Q: The target is the bacterial toxin YoeB: MAEKVSKIHYTSHYLKGYAKLPKRIQGKQDKKEQWFRANPFDIRLETHNLQGNLKGFYAYSITRTHRALFRFITPNEVIFYDIGTHSVYK

The starting nanobody, numbered sequentially along its chain, is: QVQLQESGGGLVQAGGSLRLSCAASGSTFILISAGWYRQAPGKEREFVAAISRGGSTSYADSVKGRFTISRDNAKNTVYLQMNSLKPEDTAVYYCAVVVRGPTYQFYWGQGTQVTVSS

Co-folded model of the target and the binder:
């Protein structure tokens, strides 16, 4: 398990979701991504695995209602798939 | 499947010390990351300290030099040593952890009250 992420890929779905967020939430995600790059399991992110049809994916908290969805390609390289409200779990 | 038990809170005079403990128990798991948060009356919960699996630590500016987070992996326990306590440190303190069992899961503790009198 790596403590540092050296590369993040973004899907077009993620980029579309990010672009739709209010500027305030975009700013919070930008800061959270800095913590994520240093340690994807930084306690402030509340990182966890998902279940069901999203088994193998991870999420972390941007706010009480917004999350980022990602997967590891390697211990140091990830893909961000989605960003949005907590409903992405449903 | 993982339960957190916080202890060590209480009433202390300003300038005193307390040591909080947070023991994680349950099905087989690895304690990945842990931290402490606090919430004072009328305020939002705020970050206090964090410790990574490798032992790297982070602190809120308001507690640097006074508080020390540590972990005992054999006991799955996280500690917060609080020295030089001030009335503004009064809050409910919450343990938080990321564990790895079959999956990675995040848990909050129930909280323990710390009251610092002047």
């Amino acid at each position: 398990m790596a403590e540092k992420v050296s590369k993040i890929h973004y899907t077009s779905h993620y980029l579309k979701g990010y672009a739709k967020l209010p500027k305030r939430i975009q700013g919070k995600q930008d800061k959270k991504e800095q913590w994520f790059r240093a340690n994807p399991f930084d306690i402030r992110l509340e990182t966890h695995n998902l279940q069901g049809n999203l088994k193998g994916f991870y999420a972390y908290s941007i706010t009480r209602t917004h999350r980022a969805l990602f997967r590891f390609i390697t211990p140091n390289e990830v893909i961000f798939y989605d960003i949005g409200t907590h409903s992405v779990y449903k | 499947q993982v339960q957190l038990q916080e202890s060590g809170g209480g009433l202390v005079q300003a300038g005193g010390s307390l040591r909080l403990s947070c023991a994680a128990s349950g099905s087989t798991f690895i304690l990945i990351s842990a931290g402490w948060y606090r919430q004072a009356p009328g305020k939002e919960r705020e970050f206090v300290a964090a410790i990574s699996r490798g032992g790297s630590t982070s602190y809120a500016d308001s507690v640097k030099g006074r508080f020390t987070i540590s972990r005992d992996n054999a006991k799955n326990t996280v500690y917060l040593q609080m020295n030089s306590l001030k009335p503004e440190d009064t809050a409910v303190y919450y343990c938080a952890v990321v564990v790895r069992g079959p999956t990675y899961q995040f848990y909050w503790g129930q909280g323990t009250q710390v009251t610092v009198s002047s």

Every structure and outcome here is a computed prediction, not a laboratory measurement.

Does the nanobody's Tyr104 to Thr substitution gain or lose predicted affinity?

A: Neither, so the baseline stays. In CDR3, Tyr104 lies against the target's Met1, Phe41, Asn49 and Tyr58. Threonine keeps the Phe41 and Tyr58 contacts and the backbone hydrogen bonds to Asn49, suggesting the ring is dispensable.

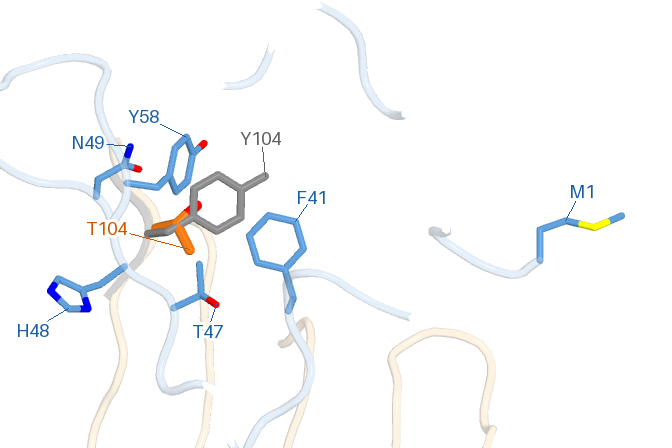
Tyr104 to Thr near Met1, Phe41, Asn49 and Tyr58, with the old side chain gray, the new one orange and target residues blue. Throughout, dashed lines are the polar contacts of just the one model drawn; the description keeps to bonds found in a majority of the models.

Q: Is Tyr104 to Val predicted to be enhancing, neutral or detrimental?

A: Enhancing, and this design becomes the baseline. Valine makes the same contacts as threonine but has a methyl in place of the hydroxyl, which probably suits the target's aromatic Phe41 and Tyr58 better.

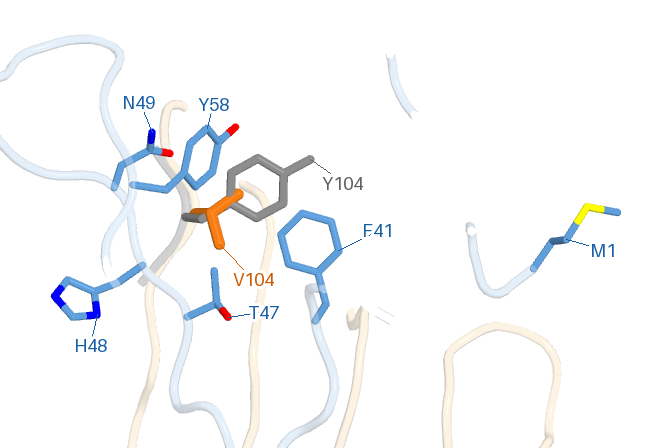
Tyr104 to Val near the target's Phe41, Asn49 and Tyr58.

Q: What does Ala50 to Ile do to predicted affinity?

A: It lowers it sharply. Ala50, in CDR2, only grazes the target's Ile43. With isoleucine no reliable bound arrangement emerges, so crowding is only a guess.

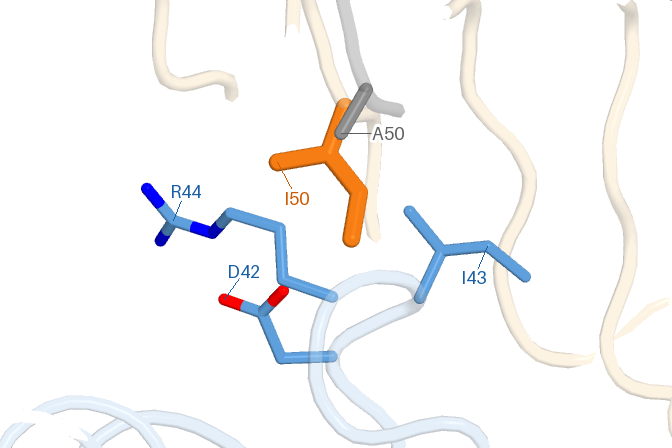
Ala50 to Ile near the target's Asp42, Ile43 and Arg44.

Q: Is Thr103 to Gln a predicted upgrade over the baseline?

A: No, a downgrade. Both side chains rest against the target's Asn49 from CDR3, so the contacts don't explain the loss.

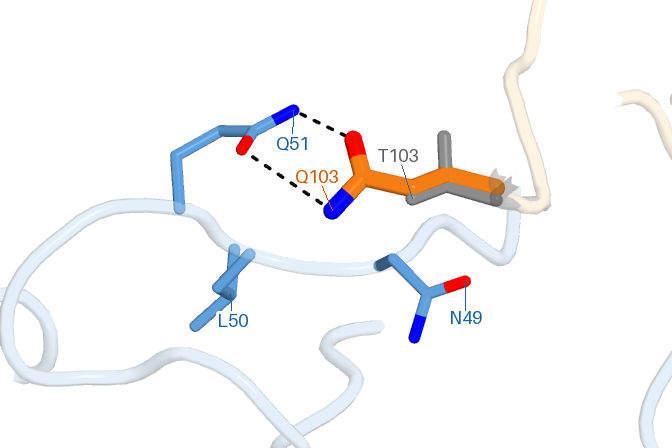
Thr103 to Gln near the target's Asn49, Leu50 and Gln51.

Q: Is Phe106 to Lys bad news for modelled binding?

A: Yes, it suffers badly. Phe106, in CDR3, covers the target's Ile43 and Glu46, whereas the lysine design has no dependable placement. A flexible, charged chain is probably a poor replacement for that broad nonpolar face.

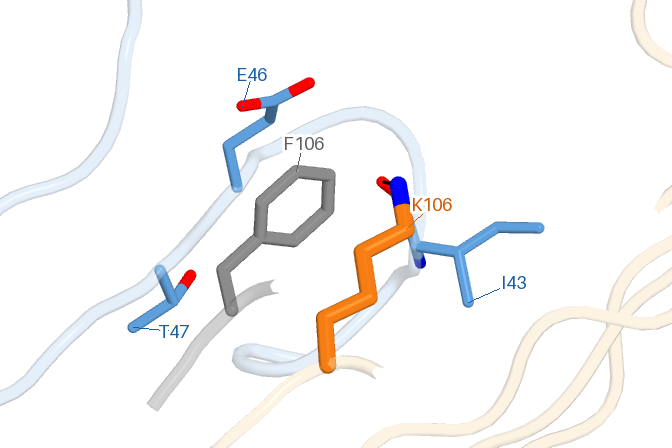
Phe106 to Lys near the target's Ile43 and Glu46.

Q: Does Val104 to Ser gain or lose predicted affinity?

A: It loses a great deal, and the complex becomes uncertain. Serine lacks the methyl groups valine offers the target's Phe41 and Tyr58, and may be too small and polar here.

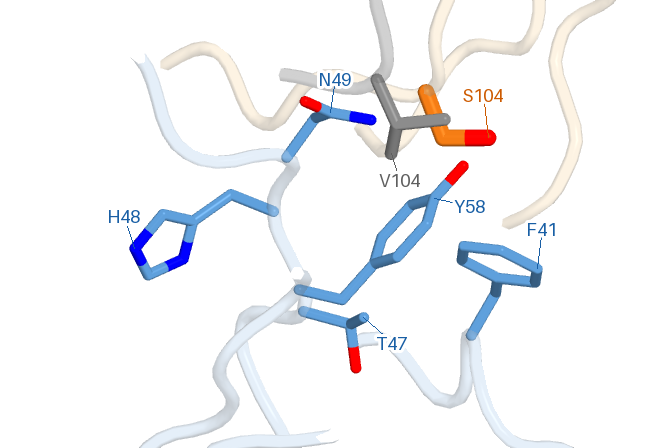
Val104 to Ser near the target's Phe41, Asn49 and Tyr58.

Q: How would you classify the predicted effect of Val104 to Leu?

A: Strongly detrimental. Leucine keeps valine's contacts and adds the target's Thr47, so contacts alone don't account for it. Size cannot be the whole answer, since tyrosine is tolerated. Branching next to the backbone, as in valine and threonine, may favor the extended shape that pairs with the target's Asn49.

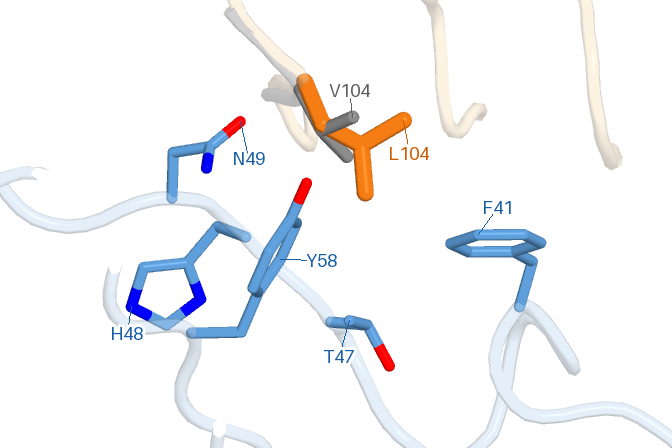
Val104 to Leu near the target's Phe41, Thr47, Asn49 and Tyr58.

Q: Tell me what Ser58 to Phe does to computed affinity.

A: It lowers it. Like serine, phenylalanine at this CDR2 position only brushes the target's Arg44. The nanobody's Ser33 and Val98 gain contact with the target's Ile43, but the ring itself appears to find no useful partner.

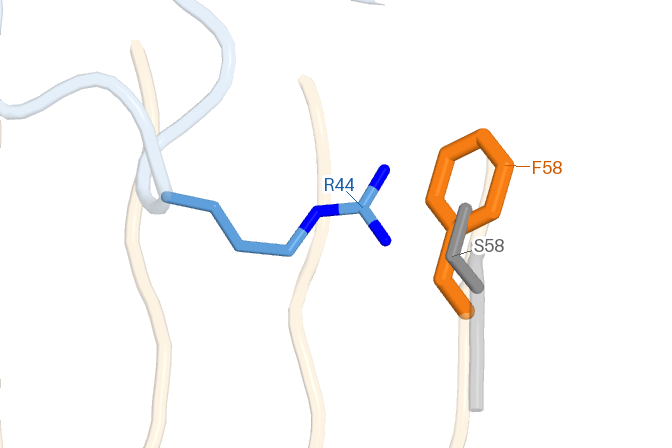
Ser58 to Phe near the target's Arg44.

Q: Would Phe106 to Arg be an upgrade for predicted binding?

A: No, a large downgrade. Arginine forms a salt bridge with the target's Glu46 and a hydrogen bond to the Ile43 backbone. Elsewhere, the nanobody gains contacts with Asn39 and Ile43, but its Ala96 leaves Ile43, Thr103 leaves Asn49, and Val104 loses its backbone pairing with Asn49. The salt bridge seems not to repay this rearrangement.

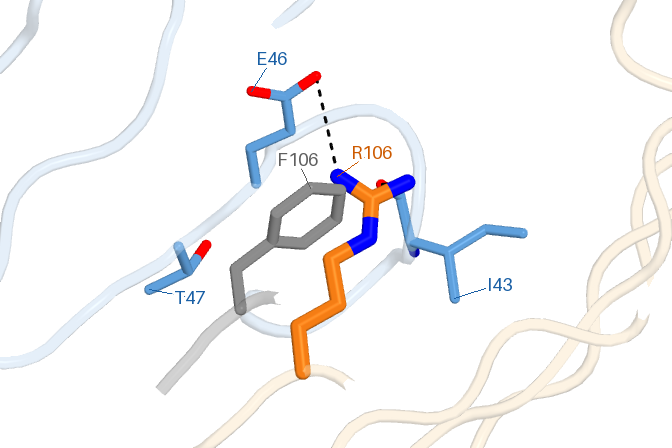
Phe106 to Arg near the target's Ile43 and Glu46.

Q: Does Arg53 to Thr spell trouble for predicted binding?

A: Yes, it weakens. Arg53, in CDR2, lightly touches the target's Met1, while the shorter threonine holds no consistent contact. Reach may matter, though so faint a contact is thin evidence.

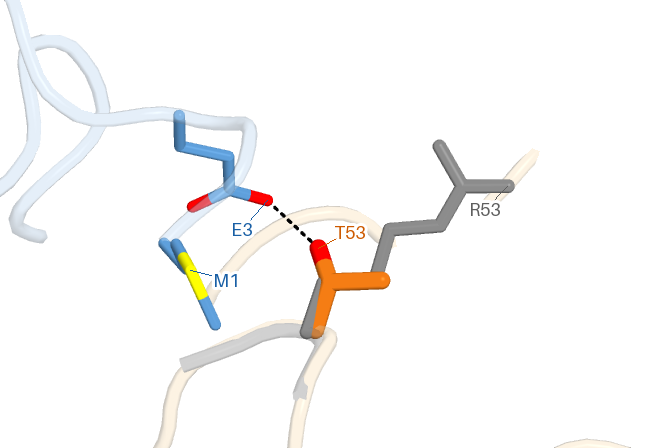
Arg53 to Thr near the target's Met1 and Glu3.

Q: With Phe106 to Leu, is predicted affinity gained or lost?

A: Lost, though less than with lysine or arginine. Leucine keeps the target's Glu46 but not Ile43. Other nanobody contacts shift around Ile43 and Asn39, and Val104 again loses its backbone pairing with Asn49. Nonpolar character seems to help without fully replacing the ring.

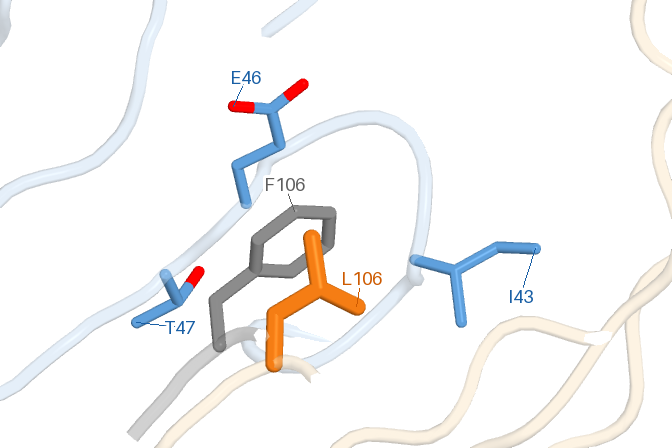
Phe106 to Leu near the target's Ile43 and Glu46.

Q: Is Ser52 to Asn enhancing, neutral or detrimental in the predictions?

A: Detrimental. In CDR2, both residues merely skim the target's Asn39, leaving the decline unexplained.

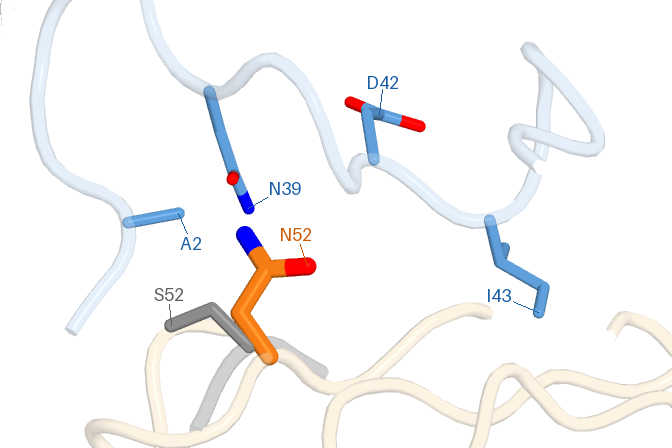
Ser52 to Asn near the target's Asn39 and Asp42.

Q: What happens to expected affinity with Ser58 to Asp?

A: It rises, and this design is the new baseline. Serine hardly reaches the target's Arg44, whereas aspartate forms a salt bridge with it. The negative charge likely supplies what serine and phenylalanine cannot.

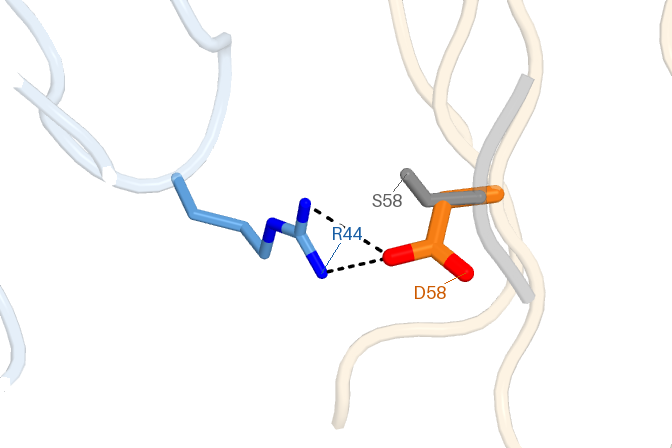
Ser58 to Asp near the target's Arg44.

Q: Does Ser33 to Glu count as a predicted upgrade?

A: No, it is a steep downgrade. Ser33, in CDR1, hydrogen bonds to the backbone of the target's Phe41. Glutamate still touches Phe41 but bonds to Asn39 instead. The short hydroxyl side chain probably provides an anchor that a longer acid cannot reproduce.

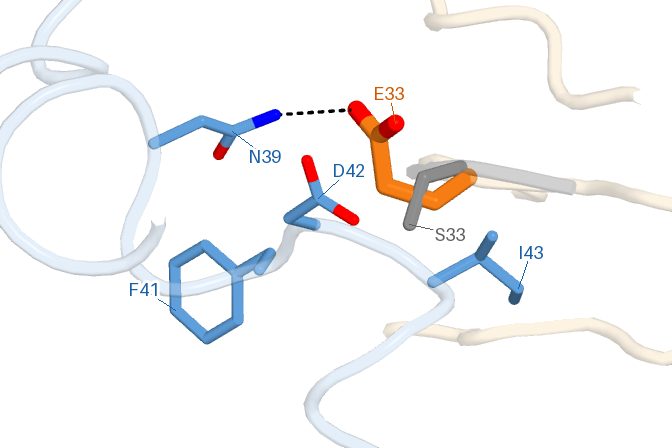
Ser33 to Glu near the target's Asn39, Phe41 and Asp42.

Q: Is Gly54 to Met bad news for computed binding?

A: No, it is neutral, and the baseline stays. Gly54, in CDR2, grazes the target's Met1 and Ala2. Methionine lies against the target's Glu3 and bonds to it through its backbone, but these peripheral contacts apparently add little.

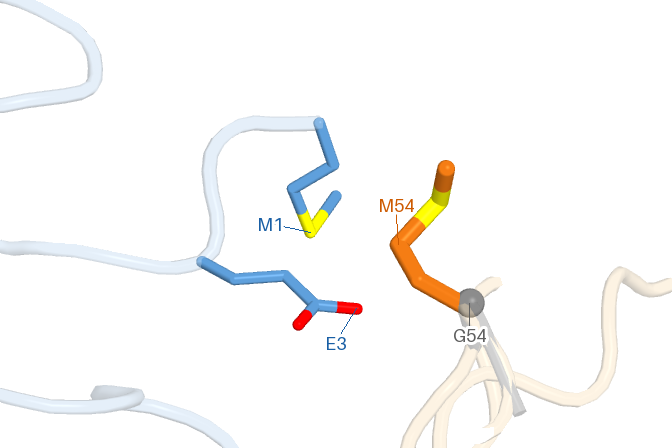
Gly54 to Met near the target's Met1 and Glu3.

Q: Does the Val98 to Ile design gain or lose predicted affinity?

A: It gains, becoming the baseline. Val98, in CDR3, only just reaches the target's Phe41, Ile43 and Thr47. Isoleucine settles against all three and Glu46, suggesting that its extra carbon fills a gap.

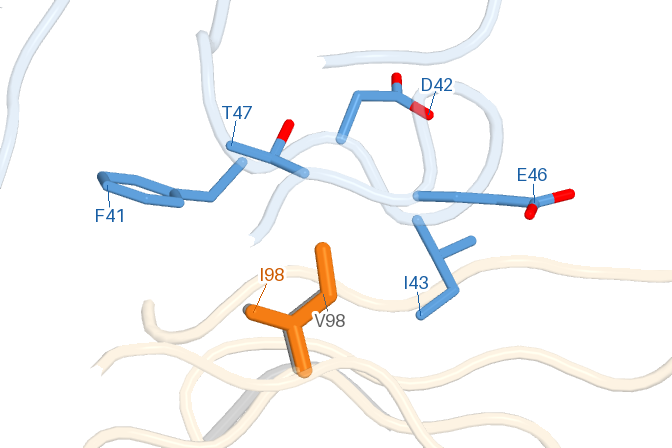
Val98 to Ile near the target's Phe41, Ile43, Glu46 and Thr47.

Q: Classify the predicted effect of Gly35 to Phe.

A: Severely detrimental. Gly35, in CDR1, sits at the edge of contact with the target's Ile43. The phenylalanine design yields no trustworthy complex, perhaps because the ring takes space that Ile43 needs.

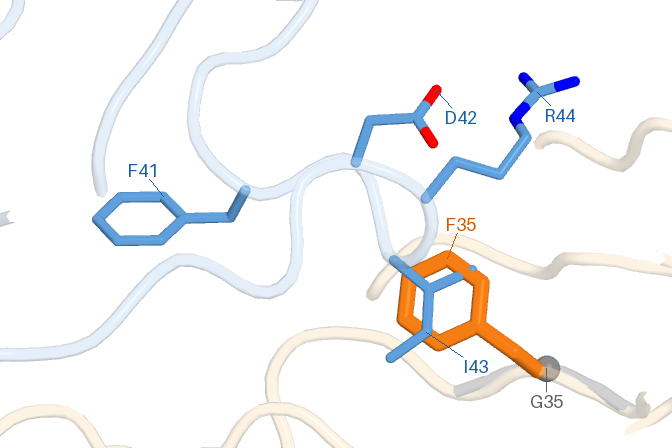
Gly35 to Phe, laid onto the earlier design's pose, near the target's Phe41, Ile43 and Arg44.

Q: What does Ala96 to Gly do to modelled affinity?

A: It lowers it. Ala96, in CDR3, sets its methyl against the target's Ile43, which glycine scarcely contacts. Removing that carbon likely loosens the fit.

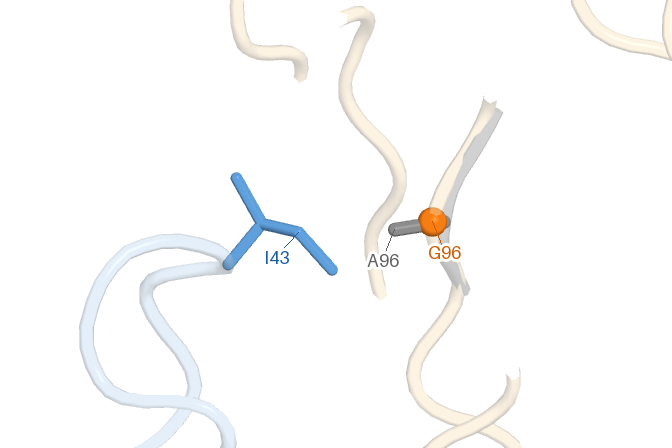
Ala96 to Gly near the target's Ile43.

Q: Is Phe106 to Gln an upgrade in the predictions?

A: No, a major downgrade. Glutamine still meets the target's Ile43 and Glu46, but the nanobody's Ile98 loses Glu46 and Thr47, despite new contacts elsewhere with Glu3, Asn39 and Ile43. The aromatic ring may help hold neighboring CDR3 residues in place.

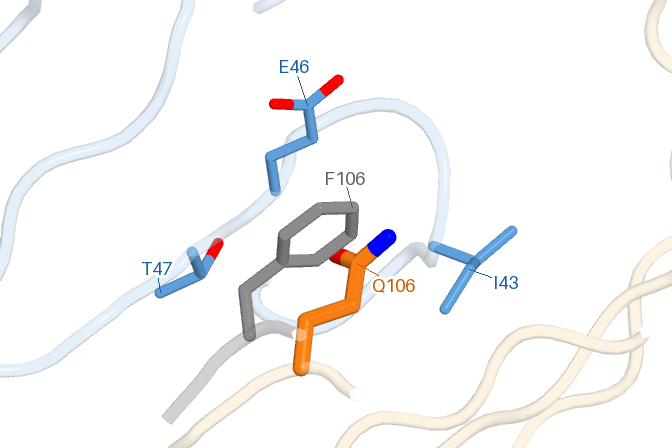
Phe106 to Gln near the target's Ile43, Glu46 and Thr47.

Q: Which design is best overall?

A: The one combining Tyr104 to Val, Ser58 to Asp and Val98 to Ile. It is predicted to bind far better than the start, with a confidently modelled interface.

Its sequence is: QVQLQESGGGLVQAGGSLRLSCAASGSTFILISAGWYRQAPGKEREFVAAISRGGSTDYADSVKGRFTISRDNAKNTVYLQMNSLKPEDTAVYYCAVIVRGPTVQFYWGQGTQVTVSS

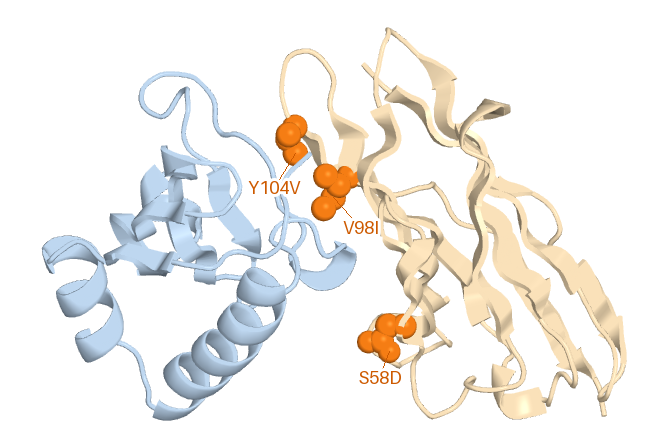
The final complex, with the target pale blue, the nanobody pale orange and side chains that differ from the start as orange spheres.

Q: What does this target want from a binder?

A: The predictions favor a close nonpolar fit around the target's Phe41 and Ile43. The nanobody supplies it with Ile32 and compact, branched Val104 against Phe41, small Ala96 and aromatic Phe106 against Ile43, and Ile98 spanning both.

They also favor well-placed polar anchors: the nanobody's Ser33 bonding to the Phe41 backbone, its Val104 backbone pairing with Asn49, and its acidic Asp58 meeting Arg44, which framework Phe47 also contacts. Thr103, Ser52 and Arg53 are best kept, while position 54 tolerates methionine.

They disfavor bulk at nanobody positions 35 and 50, glutamate at 33, phenylalanine at 58, glycine at 96, serine or leucine at 104, and every tested replacement of Phe106, especially polar or charged ones. An added contact or salt bridge appears worthwhile only when the surrounding fit is preserved.